# Fitting an antibody to a DUF4440 protein

How does an antibody grip a surface where aromatic rings lie among charged and polar side chains? Oily groups favor burial, while polar ones need new partners when they lose contact with water. This site, on a DUF4440 domain-containing protein from Exiguobacterium, presents both kinds.

Target: MTLENTMHQLQESMLKGDLTQVSHLLSPEFTFIDALGRSFDAETYLDHYVDPENIRWLSRTDDFSYIDHFEDTAIQYSLTEDRFEYGTTQYVGRFRVVSVYRATTEGWKWHFGQLTSLDPS

Starting antibody Fv: VH: QVQLVQSGGEVKKPGASVKVSCKASGYSLTNGPVSWVRQAPGQGLEWMGWIFAMKGLTKYAQKVQGRVSMTIDTHTSTANMELRSLRSDDTAVYYCAKEGVRRRRDGGYWSEEVWGQGTTVTVSS VL: DVVMTQSPLSLPVTLGQPASISCRSSQSLVNSGGNTSLSWFQQRPGQSPRRLIYKVSNRDSGVPDRFSGSGSGTDFTLKISRVEAEDVGVYYCMQNLNETWTFGGGTKVEIK

A model of the two together, with the target as the first chain:
Amino acid sequence: MTLENTMHQLQESMLKGDLTQVSHLLSPEFTFIDALGRSFDAETYLDHYVDPENIRWLSRTDDFSYIDHFEDTAIQYSLTEDRFEYGTTQYVGRFRVVSVYRATTEGWKWHFGQLTSLDPS
Amino acid sequence: QVQLVQSGGEVKKPGASVKVSCKASGYSLTNGPVSWVRQAPGQGLEWMGWIFAMKGLTKYAQKVQGRVSMTIDTHTSTANMELRSLRSDDTAVYYCAKEGVRRRRDGGYWSEEVWGQGTTVTVSS
Amino acid sequence: DVVMTQSPLSLPVTLGQPASISCRSSQSLVNSGGNTSLSWFQQRPGQSPRRLIYKVSNRDSGVPDRFSGSGSGTDFTLKISRVEAEDVGVYYCMQNLNETWTFGGGTKVEIK
Repeated sequence: MTLENTMHQLQESMLKGDLTQVSHLLSPEFTFIDALGRSFDAETYLDHYVDPENIRWLSRTDDFSYIDHFEDTAIQYSLTEDRFEYGTTQYVGRFRVVSVYRATTEGWKWHFGQLTSLDPS
Repeated sequence: QVQLVQSGGEVKKPGASVKVSCKASGYSLTNGPVSWVRQAPGQGLEWMGWIFAMKGLTKYAQKVQGRVSMTIDTHTSTANMELRSLRSDDTAVYYCAKEGVRRRRDGGYWSEEVWGQGTTVTVSS
Repeated sequence: DVVMTQSPLSLPVTLGQPASISCRSSQSLVNSGGNTSLSWFQQRPGQSPRRLIYKVSNRDSGVPDRFSGSGSGTDFTLKISRVEAEDVGVYYCMQNLNETWTFGGGTKVEIK
């Protein structure tokens, strides 16, 4: 599975809230750093950021995306505008996201992500 | 199970600032927004804003924009709302509220909306 | 800004009889995700508000089934099928279509 296919399937699966498919696209040592600087493993990331019972993704658009390619590692730098529903309210946020992908025998996997809000309070 | 306990009432002079705190027990304040609503004596409910800490987002009502700051202290599980440059028409009961989803011990989820008990702020000269 | 208009402002009711509260918004409350962002709150005397209904017709946990919500677009109704003494208080509709909240002016329910 190519890097481009992994990135596409990851976004599609997150928008659908498909926890099983997202989980398959994460490396075993996956780490996510949120806007508070908290660290999440794959299980807690899925629970807090992908499970539509918590956050239902409505859209994500990339205003800009740049990828540094290495042999078995890729680093993606993106600016996104996300729309999501939580509870009874729709929210819009603008974010910088840094992602690291690793090539494995099963294809490319998302290994690390960090989210920074561009609309700080 | 989830409780929001707010700080005690305060009497302030015009031009001062007030900080109302809202401490959670039984759930994290960072996963989902914390909203602030006030109610002037004999009046209806007025939304002031929310903070969605895990996303690093805030939104304030236009009427208080520029005078209000909302924060979450993750170490103490406490939400804070500071209102500056107080005026007599800021006299109200201030509520925090949280909408969230919690994992149950059996692996399921439950959704709830919880309100603090209210904090009376009186602004008088 | 979305304007929320409730009627009536005061609603004296007889125990055991039905009651109905209306709420109208100045614009449609259907969000881009297809949900209608209209909630109903109850505030009993001396207490904090409590959400009864979200997304027009969904009862919150622990809310008696004598409370029901209905409506679409801009016109919404909260009904109490059989009023009980504990239902005394002020009822508010609220919209949160796009990040911001707007409450209606409230309807005070009292026992005759």

All structures and binding effects here are model predictions, not experimental findings. Numbering is sequential along each chain. Antibody residues are marked heavy or light, and the rest are the target's. Each step is compared with the working design, the best so far.

## Heavy M54L + Y109L

If heavy M54L + Y109L is introduced, does predicted binding go down? Yes, it drops sharply. In CDR-H2, heavy M54 rests against Y49 and hydrogen-bonds to it through the backbone. In CDR-H3, heavy Y109 hydrogen-bonds to D47 and D51. The variant cannot be placed reliably on the target, and neither leucine can be singled out.

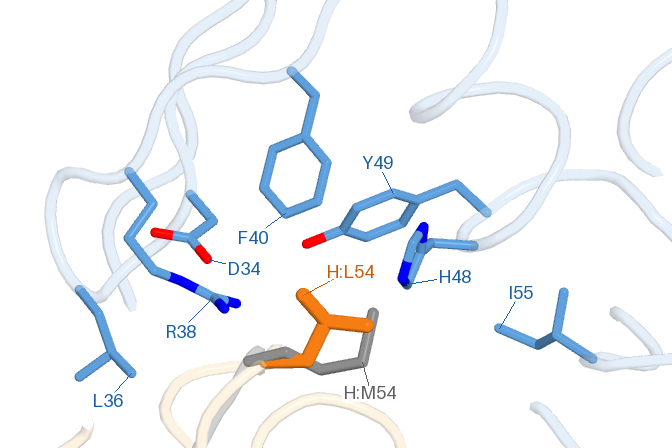
Heavy M54L near target L36, H48 and Y49, with the old side chain gray, the new one orange and target residues blue. In every panel, a dashed line is a polar contact in that particular model; only those that persist from model to model count as bonds in the text.

## Light S37Y

How does light S37Y alter recognition of the target? Predicted recognition improves. The CDR-L1 serine only grazes T88, whereas tyrosine lies against T89 and Q90 and hydrogen-bonds to E85. The larger side chain probably fills unused space, outweighing a few hydrogen bonds lost elsewhere. It enters the working design.

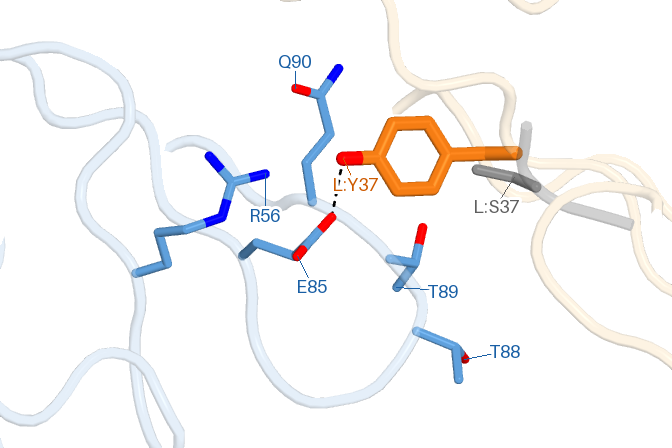
Light S37Y with target E85, T88, T89 and Q90.

## Heavy N31K + L57P

True or false: heavy N31K + L57P would outperform the working design? False, it is predicted to bind far worse. Heavy N31 in CDR-H1 makes a backbone hydrogen bond to Y86, and heavy L57 in CDR-H2 covers F84, G93 and F95. No dependable complex emerges for the variant. Proline may distort the loop, but the lysine could also be responsible.

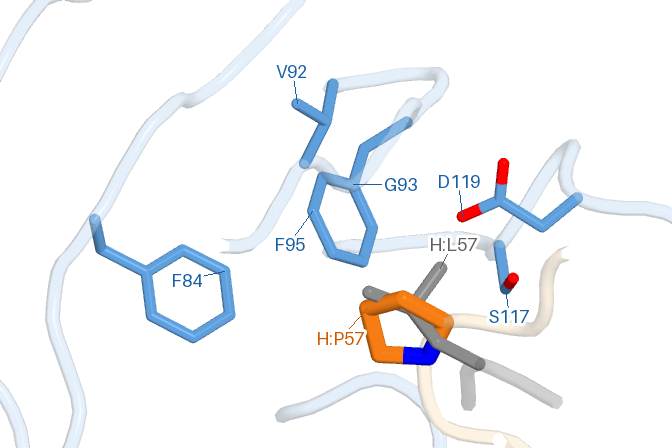
Heavy L57P with target F84, G93 and F95.

## Heavy A53Y

Does heavy A53Y lower predicted binding? Yes, it drops. Tyrosine keeps the alanine's contact with L36 and adds R38, including a backbone hydrogen bond. However, neighboring heavy M54 loses its hold on Y49, and heavy T30 leaves L36. The bulky ring may be pushing its neighbors out of place.

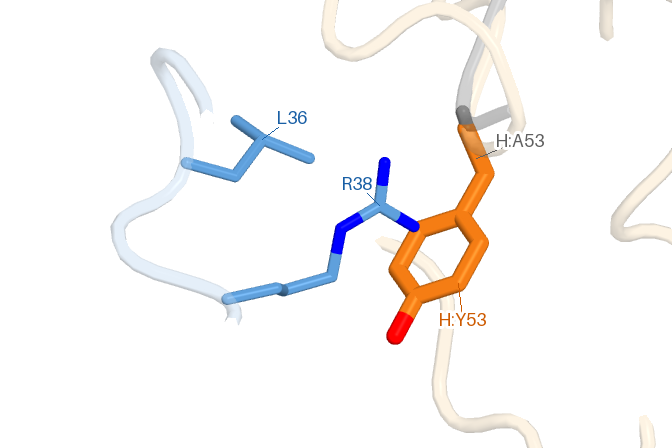
Heavy A53Y with target L36 and R38, the old binder laid onto the new pose.

## Heavy G100N + light Y37R

What does heavy G100N + light Y37R do to recognition? Predicted recognition worsens greatly. Arginine gains a salt bridge to E85 and contacts T88, but gives up the ring's fit against T89 and Q90. Heavy position 100, in CDR-H3, hardly reaches Y86 before or after. Losing either the ring or the glycine's flexibility could explain the fall.

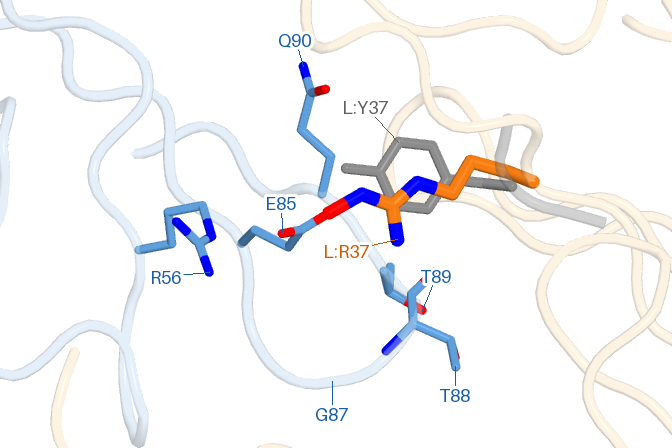
Light Y37R with target E85, T88, T89 and Q90.

## Heavy A53T + G100D + light Y37M + L97G

True or false: heavy A53T + G100D + light Y37M + L97G would bind better? False, it is expected to fall far short. Threonine loosens the contact with L36, and methionine keeps only T89 among the tyrosine's partners. Aspartate stays at the fringe of Y86, while light G97 preserves the backbone bond to Q90. Poorer packing is plausible, though the mutations cannot be separated.

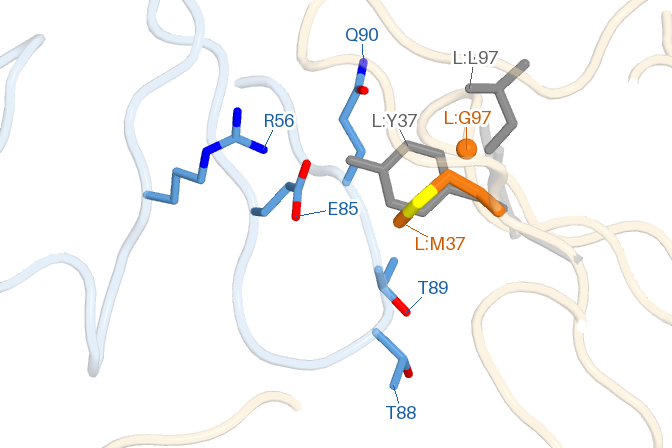
Light Y37M + L97G with target E85, T89 and Q90.

## Heavy P33L

With heavy P33L, does predicted binding go down? Yes, steeply. The CDR-H1 proline nestles against Y86 and Y91, and with leucine the model finds no convincing arrangement. Being oily is evidently not enough: the compact, rigid ring probably shapes the loop or fits where leucine cannot.

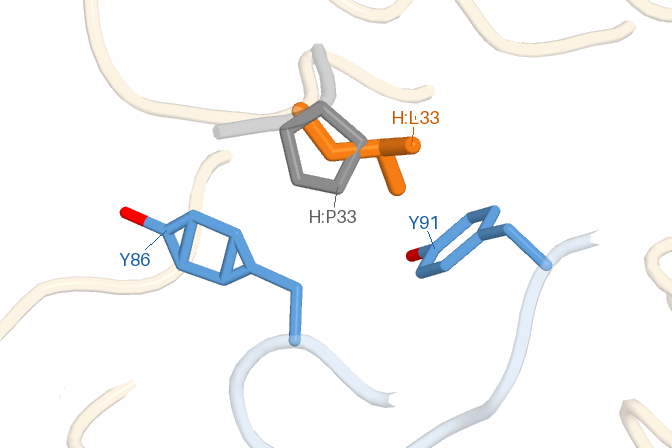
Heavy P33L with target Y86 and Y91, the variant laid onto the earlier design's pose.

## Heavy F52M + G56A

How does heavy F52M + G56A change recognition? Predicted recognition becomes much worse. Heavy F52 meets the rings of F84, Y86 and Y91, and methionine loses Y86. Alanine retains the glycine's backbone hydrogen bond to S117. The missing aromatic face is the likelier cause, although it is not tested alone.

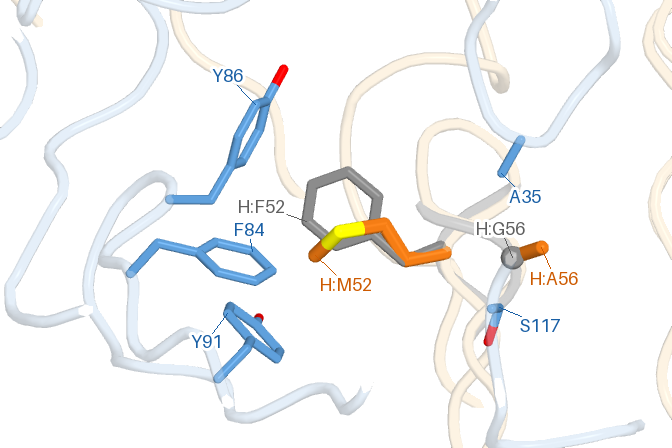
Heavy F52M + G56A with target F84, Y86, Y91 and S117.

## Heavy T58S

True or false: heavy T58S would beat the working design? False, the two roughly tie in predicted binding. Serine keeps the contact with S121 and adds a hydrogen bond to the P120 backbone. At the target's chain end, probably exposed to water, that bond may be worth little. Threonine stays.

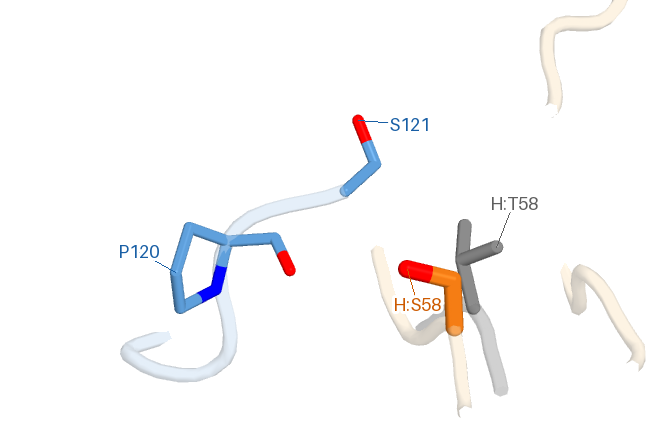
Heavy T58S with target P120 and S121.

## Heavy G32R + A53L

Does predicted binding fall with heavy G32R + A53L? Yes, by a wide margin. Heavy G32 skims Y86 and heavy A53 touches L36, but the variant has no trustworthy docking position. A long, charged arginine may not fit where glycine sits in CDR-H1, though this pair cannot establish that.

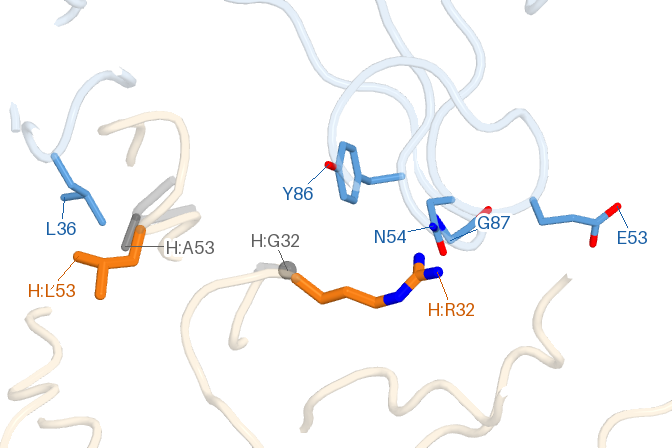
Heavy G32R + A53L with target L36, N54 and Y86.

## Heavy K55F + Y109H

How does heavy K55F + Y109H alter recognition? Predicted recognition improves greatly. The CDR-H2 lysine lies among Y49, F84 and F95. Phenylalanine keeps these and adds the target's I55 and W57, while histidine gives up the tyrosine's contacts with D47 and E53 without lasting replacements. Trading a charge for a ring in this aromatic pocket probably drives the gain, though neither mutation is isolated. Both are carried forward.

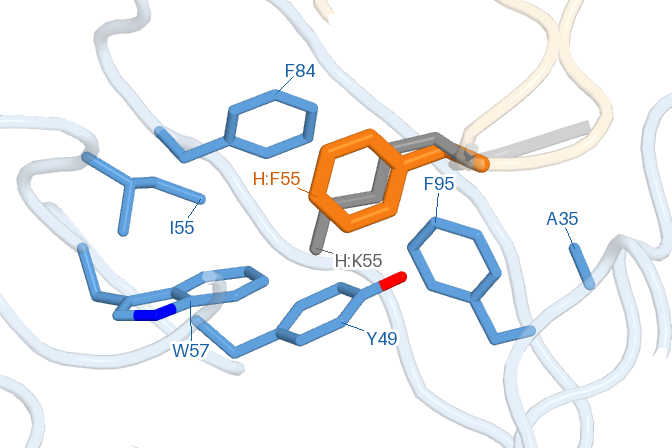
Heavy K55F with target Y49, I55, W57, F84 and F95.

## Heavy G32E + F52I + F55I + light W101M

True or false: heavy G32E + F52I + F55I + light W101M would come out ahead? False, its predicted binding is far weaker. Glutamate gains contact with Y86, but heavy I52 loses it. Heavy I55 no longer reaches the target's I55 and W57, and methionine in CDR-L3 scarcely meets T89 and Y91, where tryptophan sat snugly. Together, the smaller side chains seem unable to cover what the rings did.

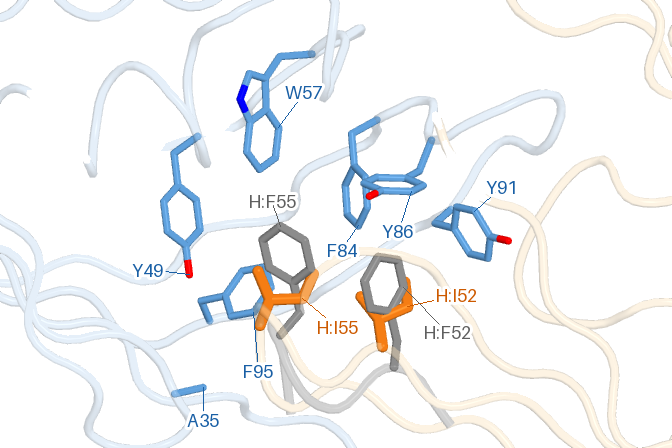
Heavy F52I + F55I with target Y49, W57, F84, Y86 and Y91.

## Heavy N31I + A53L + F55N + L57R

If heavy N31I + A53L + F55N + L57R is introduced, does predicted binding drop? Yes, severely, and the antibody shifts. Isoleucine trades a hydrogen bond to R38 for contact with H48, Y49 and Y86, while leucine leaves L36 for a backbone bond to R38. Asparagine bonds to D119 but keeps only F95 from the pocket, and arginine abandons F84, G93 and F95. Polar groups probably suit this oily patch poorly.

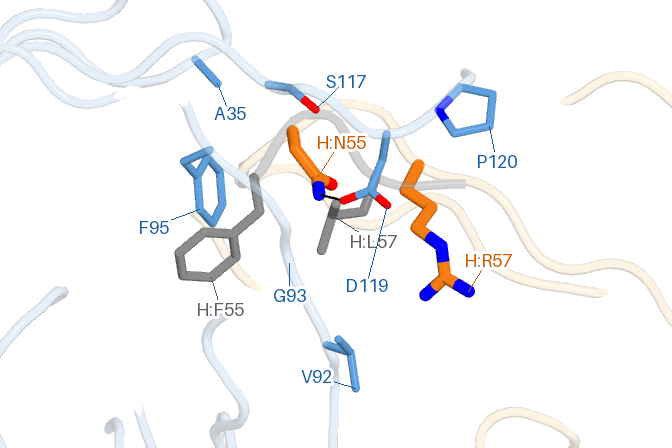
Heavy F55N + L57R with target G93, F95 and D119.

## Heavy A53L + G56V + L57I + T58S

What happens to recognition with heavy A53L + G56V + L57I + T58S? Predicted recognition improves. Heavy L53 holds L36, and valine adds contact with A35, L36 and S117 while retaining the backbone bond. Isoleucine loses F84 but keeps G93, F95 and D119, and serine hydrogen-bonds to D119. Fuller packing along CDR-H2 may outweigh the lost salt bridge from heavy K59 to D119, but credit is shared. All four join the working design.

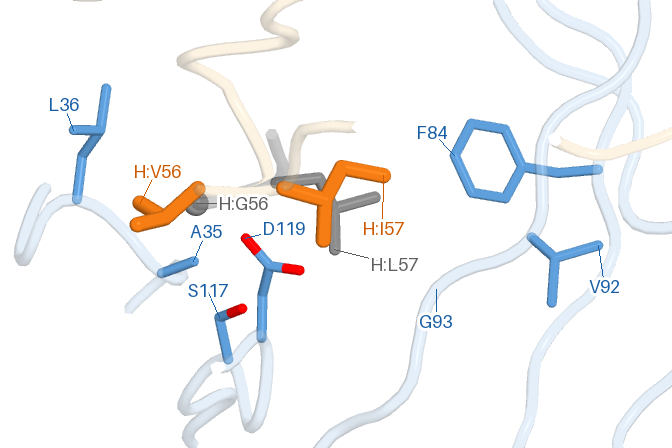
Heavy G56V + L57I with target A35, L36, G93, S117 and D119.

## Light Y37F

True or false: light Y37F would outperform the working design? False, predicted binding is about equal. Phenylalanine rests against E85, T88 and T89, losing Q90 and the hydroxyl's bond to E85. Light N31 and N35 bond to E85 instead, suggesting that the ring matters more than its hydroxyl. Tyrosine stays.

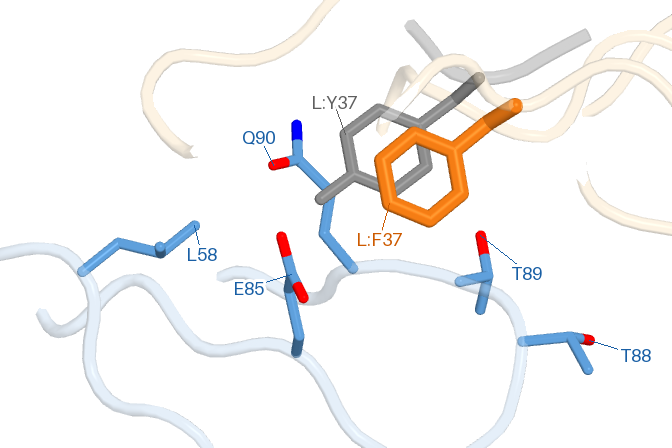
Light Y37F with target E85, T88, T89 and Q90.

## What does this target want?

The best design carries heavy A53L + K55F + G56V + L57I + T58S + Y109H and light S37Y. It is predicted to bind far better than the start, with a confidently modelled interface.

Final sequence: VH: QVQLVQSGGEVKKPGASVKVSCKASGYSLTNGPVSWVRQAPGQGLEWMGWIFLMFVISKYAQKVQGRVSMTIDTHTSTANMELRSLRSDDTAVYYCAKEGVRRRRDGGHWSEEVWGQGTTVTVSS VL: DVVMTQSPLSLPVTLGQPASISCRSSQSLVNSGGNTYLSWFQQRPGQSPRRLIYKVSNRDSGVPDRFSGSGSGTDFTLKISRVEAEDVGVYYCMQNLNETWTFGGGTKVEIK

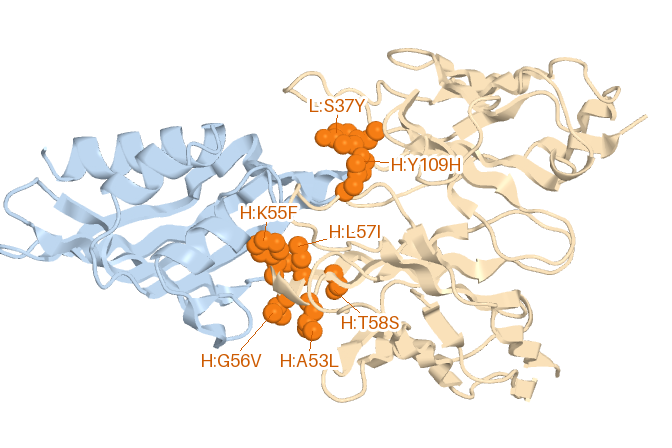
The final complex, with target pale blue, binder pale orange and side chains that differ from the start as orange spheres.

The predictions favor a largely hydrophobic CDR-H2. Phenylalanine at heavy 55 fills the pocket of Y49, I55, W57, F84, F95 and L115, with aliphatic side chains at heavy 53, 56 and 57 covering A35, L36, G93 and F95. Heavy P33, W50 and F52 and light W101 gather around Y91.

The more polar stretch from E85 to Q90 favors tyrosine or phenylalanine at light 37, alongside hydrogen bonds from heavy E99 and light N96.

The predictions discourage leucine at heavy 33 and tyrosine at heavy 53. Less certainly, because these mutations come in groups, they discourage replacing heavy G32 or G100, removing the ring at heavy 52, and putting polar side chains at heavy 55 or 57. An extra hydrogen bond or salt bridge does not by itself ensure a predicted gain.